Mutating a nanobody against a Geomonas thioesterase family protein

The surface this nanobody covered was a set of largely hydrophobic strands bordered by loops, some carrying arginines. The target was a thioesterase family protein from Geomonas sp., possibly a single domain of it. All structures and binding effects here came from computation, not experiment.

Target: LSVADMHNAGIIFPVVSIHINYRAPARLDDLLEVETTIVEVRNSAFVAGQRVIRKEDGKLLVEAKVTLACVGEGMKARRLPPELKDLLTSELPTTW

Starting nanobody: QVQLQESGGGLVQAGGSLRLSCAVSGSFSRIIIMDWYRQAPGKQRELVASLFSLGYTIYADSVKGRFTITRDNAKNTVYLQMNSLKPEDTAVYYCHALDYDESEDDDIYDYWGQGTQVTVSS

A model of the two together, with the target as the first chain:
């Protein structure tokens, strides 16, 4: 499942909220990697965890939780498509 | 429940300007999108401008460069500044909002104002 697949279905994900922790500063010319994980899946939204990591030494620079709402074509309210909800749920950590 | 109250419509000559206001009141959780739509007689309602909670904006091609959507967070009010008005802009303008309810239901609800008439004479 990809961003292109969701875009082709006319679905957009406006941000509801962001919670950010700044752990360390980036340096000029650092090469950065963004890692995204799924933290929580709701009826009409999900929460992604995002981490910005310096590739050179693996240092965590920024971590965030972003809540994204599912909005359909024409700015219409909608719930997560069942197929997407199942996929996101399968990406949740299996700590339980 | 959310209530949307538009104001600022009226009659104006082509080339003129108007500013529409949409005041948001009532009980809401997290409004994620505020929009302006318009509907001319015999036509379908069309999106004019959108303002996302983090400030991103979208405009219909027909109004880009002439209309500006803004928000006053202290007043819970969204504005549509309409410049260089054309007769083709004549329509009823509607305020629309999407509210994300972070309660147990975790659903998105949409709300509409009653509309305000804008008439542009040549």
């Amino acid at each position: 499942l990809s961003v292109a697949d969701m875009h082709n279905a006319g679905i957009i994900f406006p941000v509801v909220s962001i919670h950010i922790n700044y752990r360390a500063p980036a340096r000029l010319d650092d090469l950065l990697e963004v890692e995204t994980t799924i933290v929580e899946v709701r009826n009409s939204a999900f929460v992604a965890g995002q981490r910005v990591i310096r590739k050179e030494d693996g240092k965590l620079l920024v971590e965030a939780k972003v809540t994204l709402a599912c909005v359909g074509e024409g700015m219409k309210a909608r719930r997560l498509p069942p197929e997407l909800k199942d996929l996101l749920t399968s990406e949740l950590p299996t700590t339980w | 429940q959310v209530q949307l109250q538009e104001s600022g419509g009226g009659l104006v000559q082509a080339g003129g300007s108007l500013r529409l206001s949409c005041a948001v009141s009532g009980s809401f959780s997290r409004i994620i999108i505020m929009d302006w739509y318009r509907q001319a007689p015999g036509k379908q309602r069309e999106l004019v401008a959108s303002l996302f909670s983090l400030g991103y904006t979208i405009y219909a091609d027909s109004v880009k460069g002439r209309f500006t959507i803004t928000r006053d967070n202290a007043k819970n009010t969204v504005y549509l500044q309409m410049n260089s008005l054309k007769p083709e802009d004549t329509a009823v303008y509607y305020c629309h909002a999407l509210d994300y309810d972070e309660s147990e239901d975790d659903d998105i609800y949409d709300y509409w104002g009653q509309g305000t008439q804008v008439t542009v004479s040549s």

Numbering runs sequentially along each chain, without an antibody scheme. Mutated residues are always the nanobody's, and the partners they touch are the target's.

1. L54M/D107E/D110T. In the starting design, CDR2's L54 packed against target V15. In CDR3, D107 hydrogen-bonded to S44 and formed a salt bridge with R79, while D110 grazed A77. Predicted binding was stronger, making this the best design so far. M54 reached I18 as well as V15, E107 kept only the salt bridge, and T110 packed on A77. The extra nonpolar contact may have helped, though no single mutation could be credited.

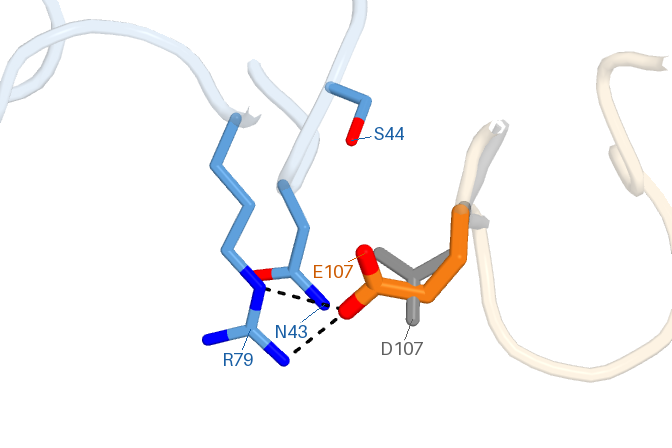
D107E near N43, S44 and R79, with the old side chain gray, the new one orange and target residues blue. Each close-up shows one of several predicted models, with close polar atoms joined by dashes; the text goes by what most predictions agree on, which may be fewer bonds.

2. I32R/F52G/S53Y. I32 in CDR1 rested on target V16. In CDR2, F52 covered I12, P14 and M75, and S53 hydrogen-bonded to the V15 backbone. Predicted affinity fell sharply. No reliable pose emerged, but removing an aromatic ring and putting charge against valine were both plausible costs.

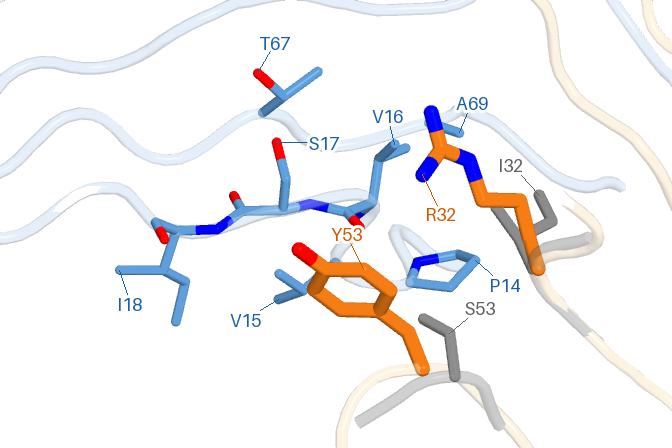
S53Y and I32R, overlaid on the earlier pose, near target P14 through I18.

3. S50M/E107W/I108Y. CDR2's S50 brushed target M75, E107 paired with R79, and CDR3's I108 lay against S44 and A77. This mutant's predicted binding was much weaker, and its placement was uncertain. Three larger side chains may have crowded the interface.

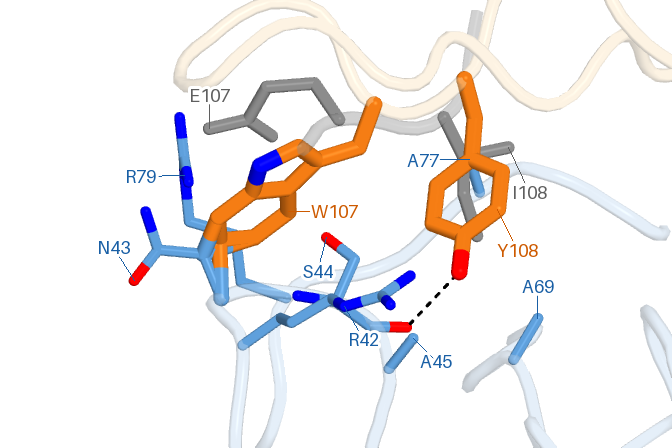
I108Y and E107W with target S44, A77 and R79.

4. R30W/L98W/I108Y. R30 in CDR1 packed on target V16 and hydrogen-bonded to its backbone. L98 in CDR3 touched V71 and M75, and I108 touched S44 and A77. Predicted affinity was far lower. Without a trustworthy pose, I could only suspect that the rings fitted poorly where more flexible side chains had sat.

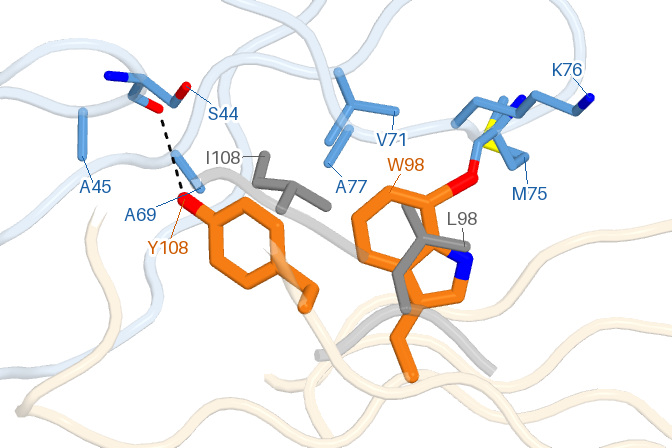
I108Y and L98W among target S44, V71, M75 and A77.

5. E107S/T110R. These replaced the salt bridge partner of target R79 and the threonine on A77. Predicted binding became much weaker, and the complex could not be modelled with confidence. Removing an acid while adding a base may have suited this arginine-bearing edge poorly.

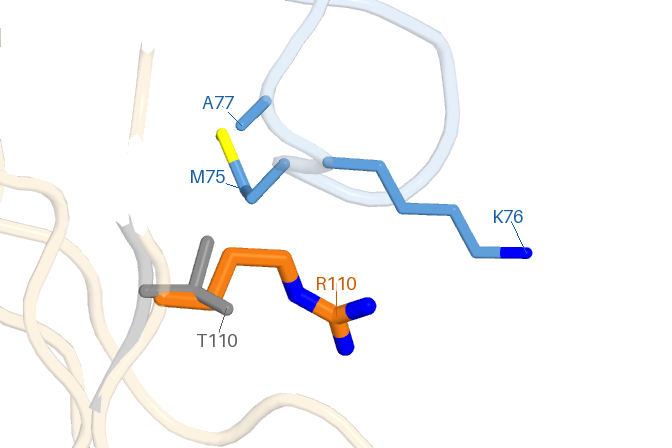
T110R, overlaid on the earlier pose, beside target M75, K76 and A77.

6. I32T/Y100L/Y109F. I32 touched target V16. In CDR3, Y100 packed on V16 and A45 and hydrogen-bonded to R42, while Y109 had no lasting contact. A large fall in predicted affinity followed, with no dependable pose. Leucine cannot supply tyrosine's hydrogen bond, and threonine offers valine less nonpolar surface, so either could have contributed.

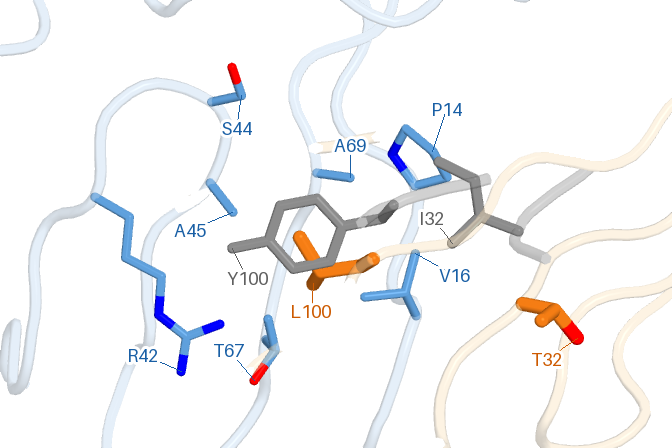
Y100L and I32T near target V16, R42 and A45.

7. I58K/S103G. I58 in CDR2 only skimmed target M75, and S103 in CDR3 made no consistent contact. Predicted affinity rose, and both mutations were carried forward. Neither new residue held on to the target, so direct contacts did not explain the gain. Nearby, nanobody D105, D106 and E107 regained hydrogen bonds to N43 and S44, although D106 lost its N43 contacts. Glycine may have let the loop settle differently.

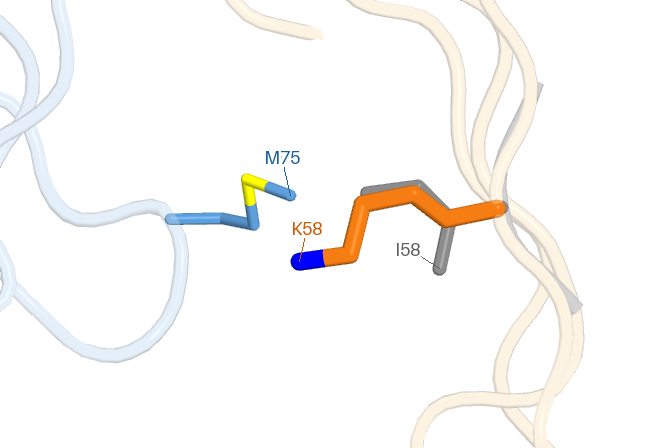
I58K beside target M75.

8. S50E/T110D. S50 lay at the fringe of target M75, and T110 packed on A77. Predicted binding was weaker. E50 now pressed against M75, while the restored D110 had no stable partner. Carboxylates are poor matches for methionine and alanine, which could account for the decline at either site.

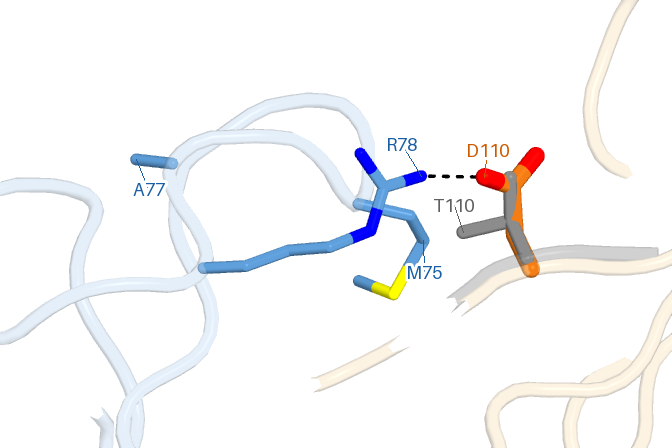
T110D near target M75, A77 and R78.

9. S53K/E102R/D106L. S53 bonded to the target's V15 backbone, and CDR3's E102 formed a salt bridge with R42. D106 packed on R42 and used its backbone to hydrogen-bond with S44. Predicted affinity dropped steeply, and no convincing pose was found. Facing R42 with another arginine while removing a neighboring acid was a likely problem.

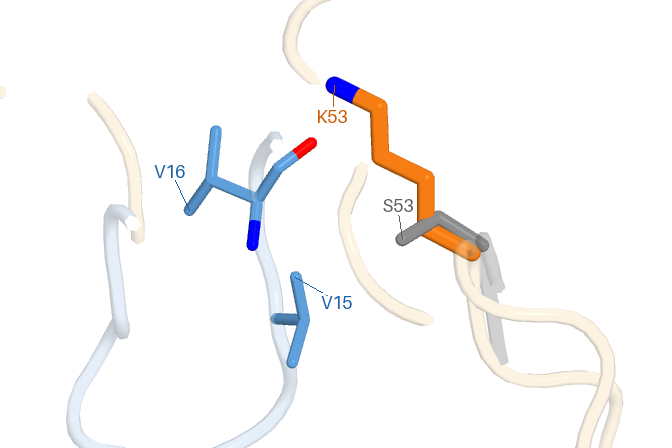
S53K, overlaid on the earlier pose, by target V15 and V16.

10. R30F/Y100L/D106T. R30 lay on target V16, Y100 spanned V16, A45 and R42, and D106 sat against R42 and S44. The mutant had far lower predicted affinity and no well-defined placement. Losing both a hydroxyl and an acid beside R42 may have loosened CDR3.

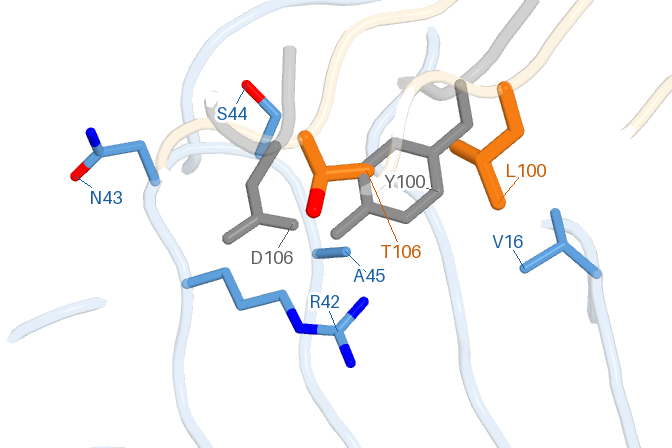
D106T and Y100L with target V16 and R42 through A45.

11. F52I/L98Y/I108L. F52 covered target I12, P14 and M75, L98 met V71 and M75, and I108 met S44 and A77. Predicted binding was much weaker. I52 retained only P14, while Y98 and L108 both packed on V71. Several CDR3 hydrogen bonds to N43 and S44 disappeared too. The loss of coverage suggested that shape mattered as well as hydrophobicity.

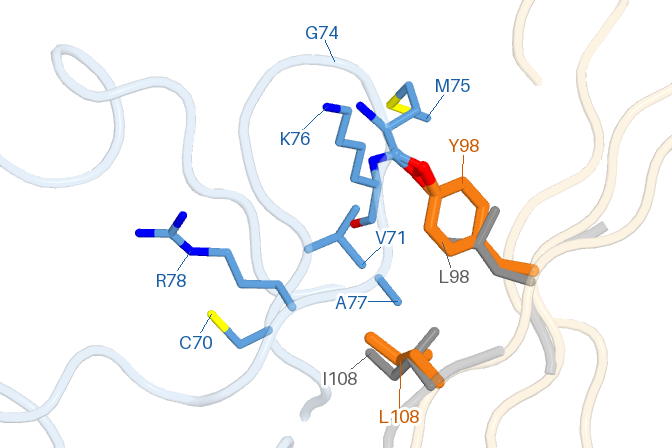
I108L and L98Y around target V71, M75 and A77.

12. E102D/E107G. The two glutamates formed salt bridges with target R42 and R79 respectively, and E107 also hydrogen-bonded to S44. Predicted affinity was essentially unchanged, so the mutations were not kept. D102 hardly reached R42, and G107 just brushed S44. However, nanobody D105 picked up a salt bridge with R79 and a hydrogen bond to N43. The acidic loop apparently compensated with another carboxylate.

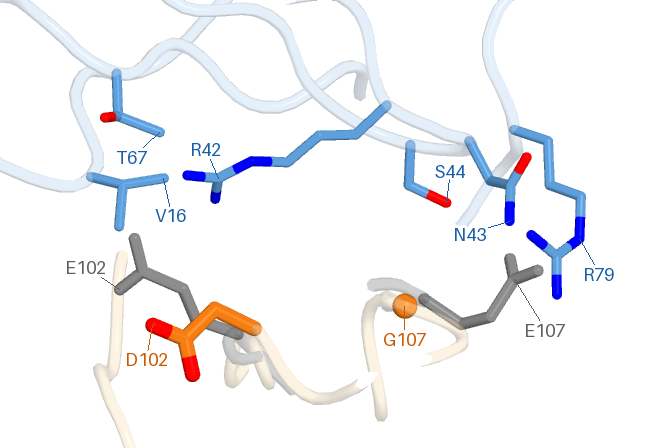
E107G and E102D near target R42, S44 and R79.

13. R30I/S53K. R30 packed on target V16, and S53 hydrogen-bonded to the V15 backbone. Predicted binding was stronger, and this became the best design so far. I30 kept the V16 packing, while K53 both packed on V16 and bonded to its backbone. Isoleucine suits a valine surface, and lysine combines a nonpolar stem with a hydrogen bond donor. S53K had also been in mutant 9, so that loss probably came from its companions, unless K53 depended on I30.

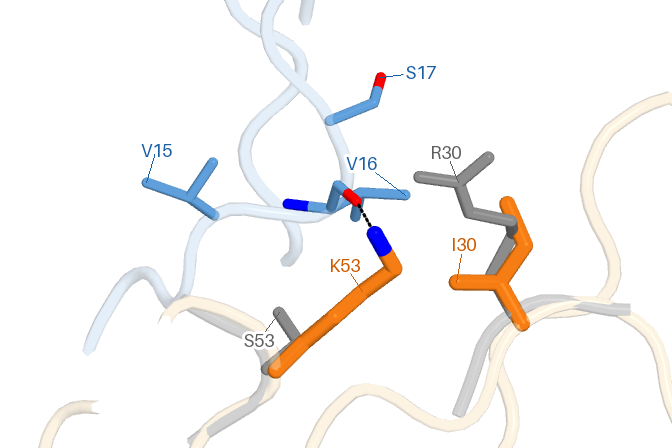
S53K and R30I beside target V15, V16 and S17.

14. S50Y/I108N. S50 had minimal contact with target M75, and I108 packed on S44 and A77. Predicted affinity fell a long way. Y50 packed on M75, and N108 traded S44 for a hydrogen bond to the C70 backbone while keeping A77. Nanobody I33 lost P14, and L98 shifted from M75 to A77. The new contacts seemingly did not repay the disturbed packing.

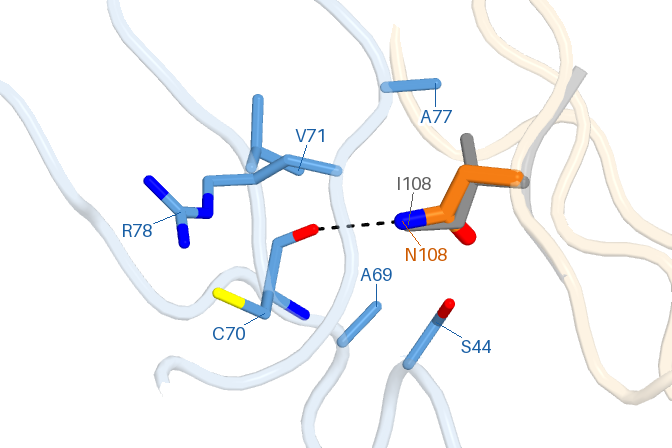
I108N with target S44, C70 and A77.

15. L98V/D105T/E107W. L98 packed on target V71 and M75, the D105 backbone bonded to N43, and E107 engaged S44 and R79. Predicted affinity was lower. V98 scarcely reached its partners, and T105 had no steady contact. W107 spread across S44, A77, R78 and R79, but nanobody F52 lost M75 and I108 lost S44. Shortening the leucine and removing both acids that had paired with R79 may have outweighed the ring's coverage.

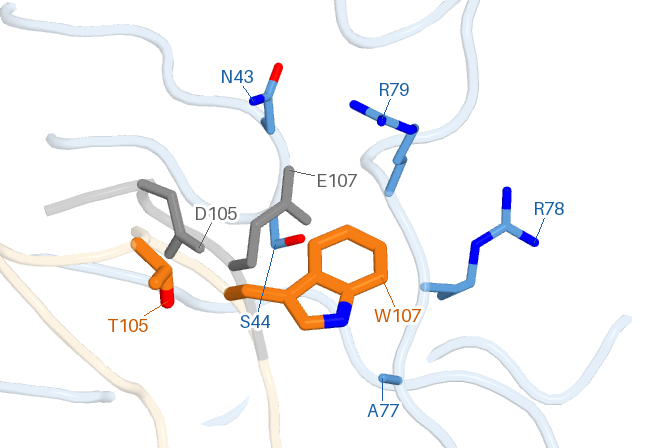
E107W and D105T near target N43, S44 and A77 through R79.

16. K53Y/L98R. K53 packed on and hydrogen-bonded to target V16, while L98 sat on V71 and M75. The result was much weaker predicted binding, with no credible pose. Arginine would bring charge onto a nonpolar patch, though tyrosine at 53 had also appeared in an earlier large loss.

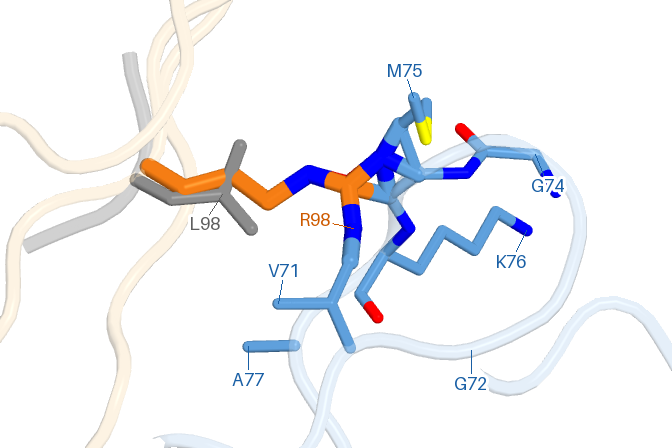
L98R beside target V71, M75 and A77.

17. I33L/L98F/D106E. CDR1's I33 packed on target P14 and M75, L98 on V71 and M75, and D106 against R42 and S44. Predicted affinity was far lower. F98 added K76, and E106 bonded to the backbones of N43, S44 and A45. Yet L33 merely grazed I12, nanobody F52 lost M75, and framework Y37 lost its bond to the G74 backbone. The disruption around M75 probably cost more than the additions returned.

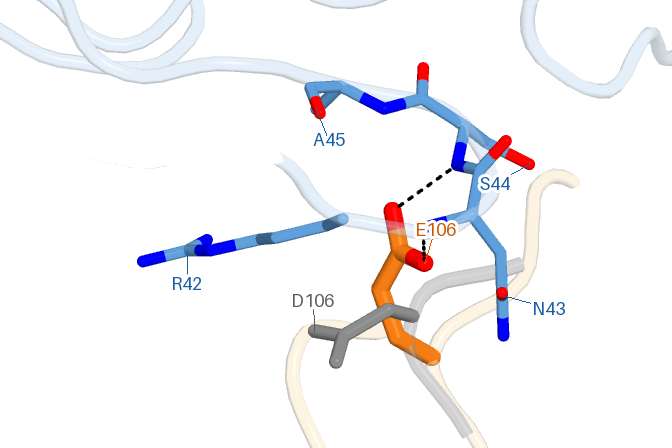
D106E along target R42 through A45.

18. Y100L/I108L. Y100 packed on target V16 and A45 and hydrogen-bonded to R42, while I108 touched S44 and A77. Predicted binding was far weaker. Both leucines kept those packing partners, but the R42 hydrogen bond vanished. Nanobody I33 also lost P14 and M75, and L98 moved off M75. Even these modest-looking swaps apparently unsettled the neighboring hydrophobic contacts.

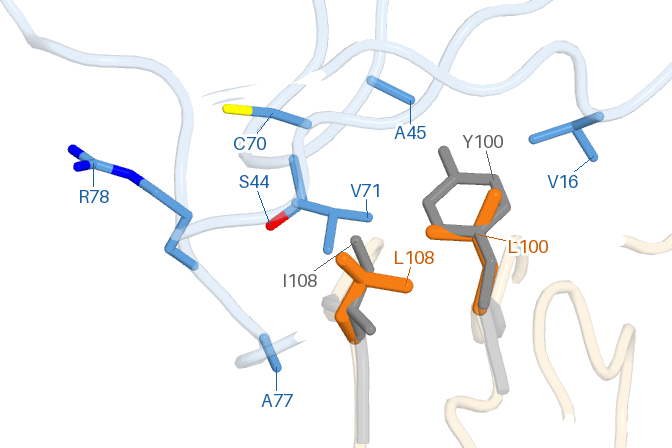
I108L and Y100L near target V16, S44, A45 and A77.

The best design overall was mutant 13, carrying R30I/S53K/L54M/I58K/S103G/D107E/D110T. Its predicted binding was much stronger than the starting nanobody's, and its interface was modelled with confidence.

Final nanobody: QVQLQESGGGLVQAGGSLRLSCAVSGSFSIIIIMDWYRQAPGKQRELVASLFKMGYTKYADSVKGRFTITRDNAKNTVYLQMNSLKPEDTAVYYCHALDYDEGEDDEIYTYWGQGTQVTVSS

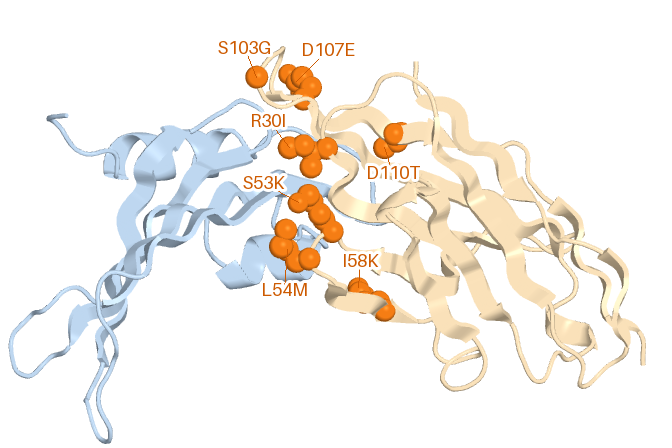
The final complex, with the target pale blue, the nanobody pale orange and side chains changed from the start shown as orange spheres.

The predictions favored closely fitted nonpolar side chains over target I12, P14, V15, V16, V71 and M75. The nanobody supplied I30, I32, I33, F52, M54 and L98 there, with I108 and T110 on A77. They also favored hydrogen bond donors for exposed target backbone, namely K53 at V16 and Y37 at G74. Y100 linked the nonpolar surface to R42.

Around target R42, N43, S44 and R79, the predictions favored an acidic CDR3 that could make backbone hydrogen bonds. Nanobody E102 and E107 supplied the salt bridges, though these could be given up when D105 took over at R79.

Every mutant that replaced nanobody I32, I33, F52, L98, Y100, D106 or I108, or enlarged S50, had weaker predicted binding. These changes always came in combination, so no position was shown to be essential alone. The pattern argued against adding bulk or charge on the nonpolar patch, putting arginines opposite the target's own, or gaining contacts at the expense of the packing around P14 and M75.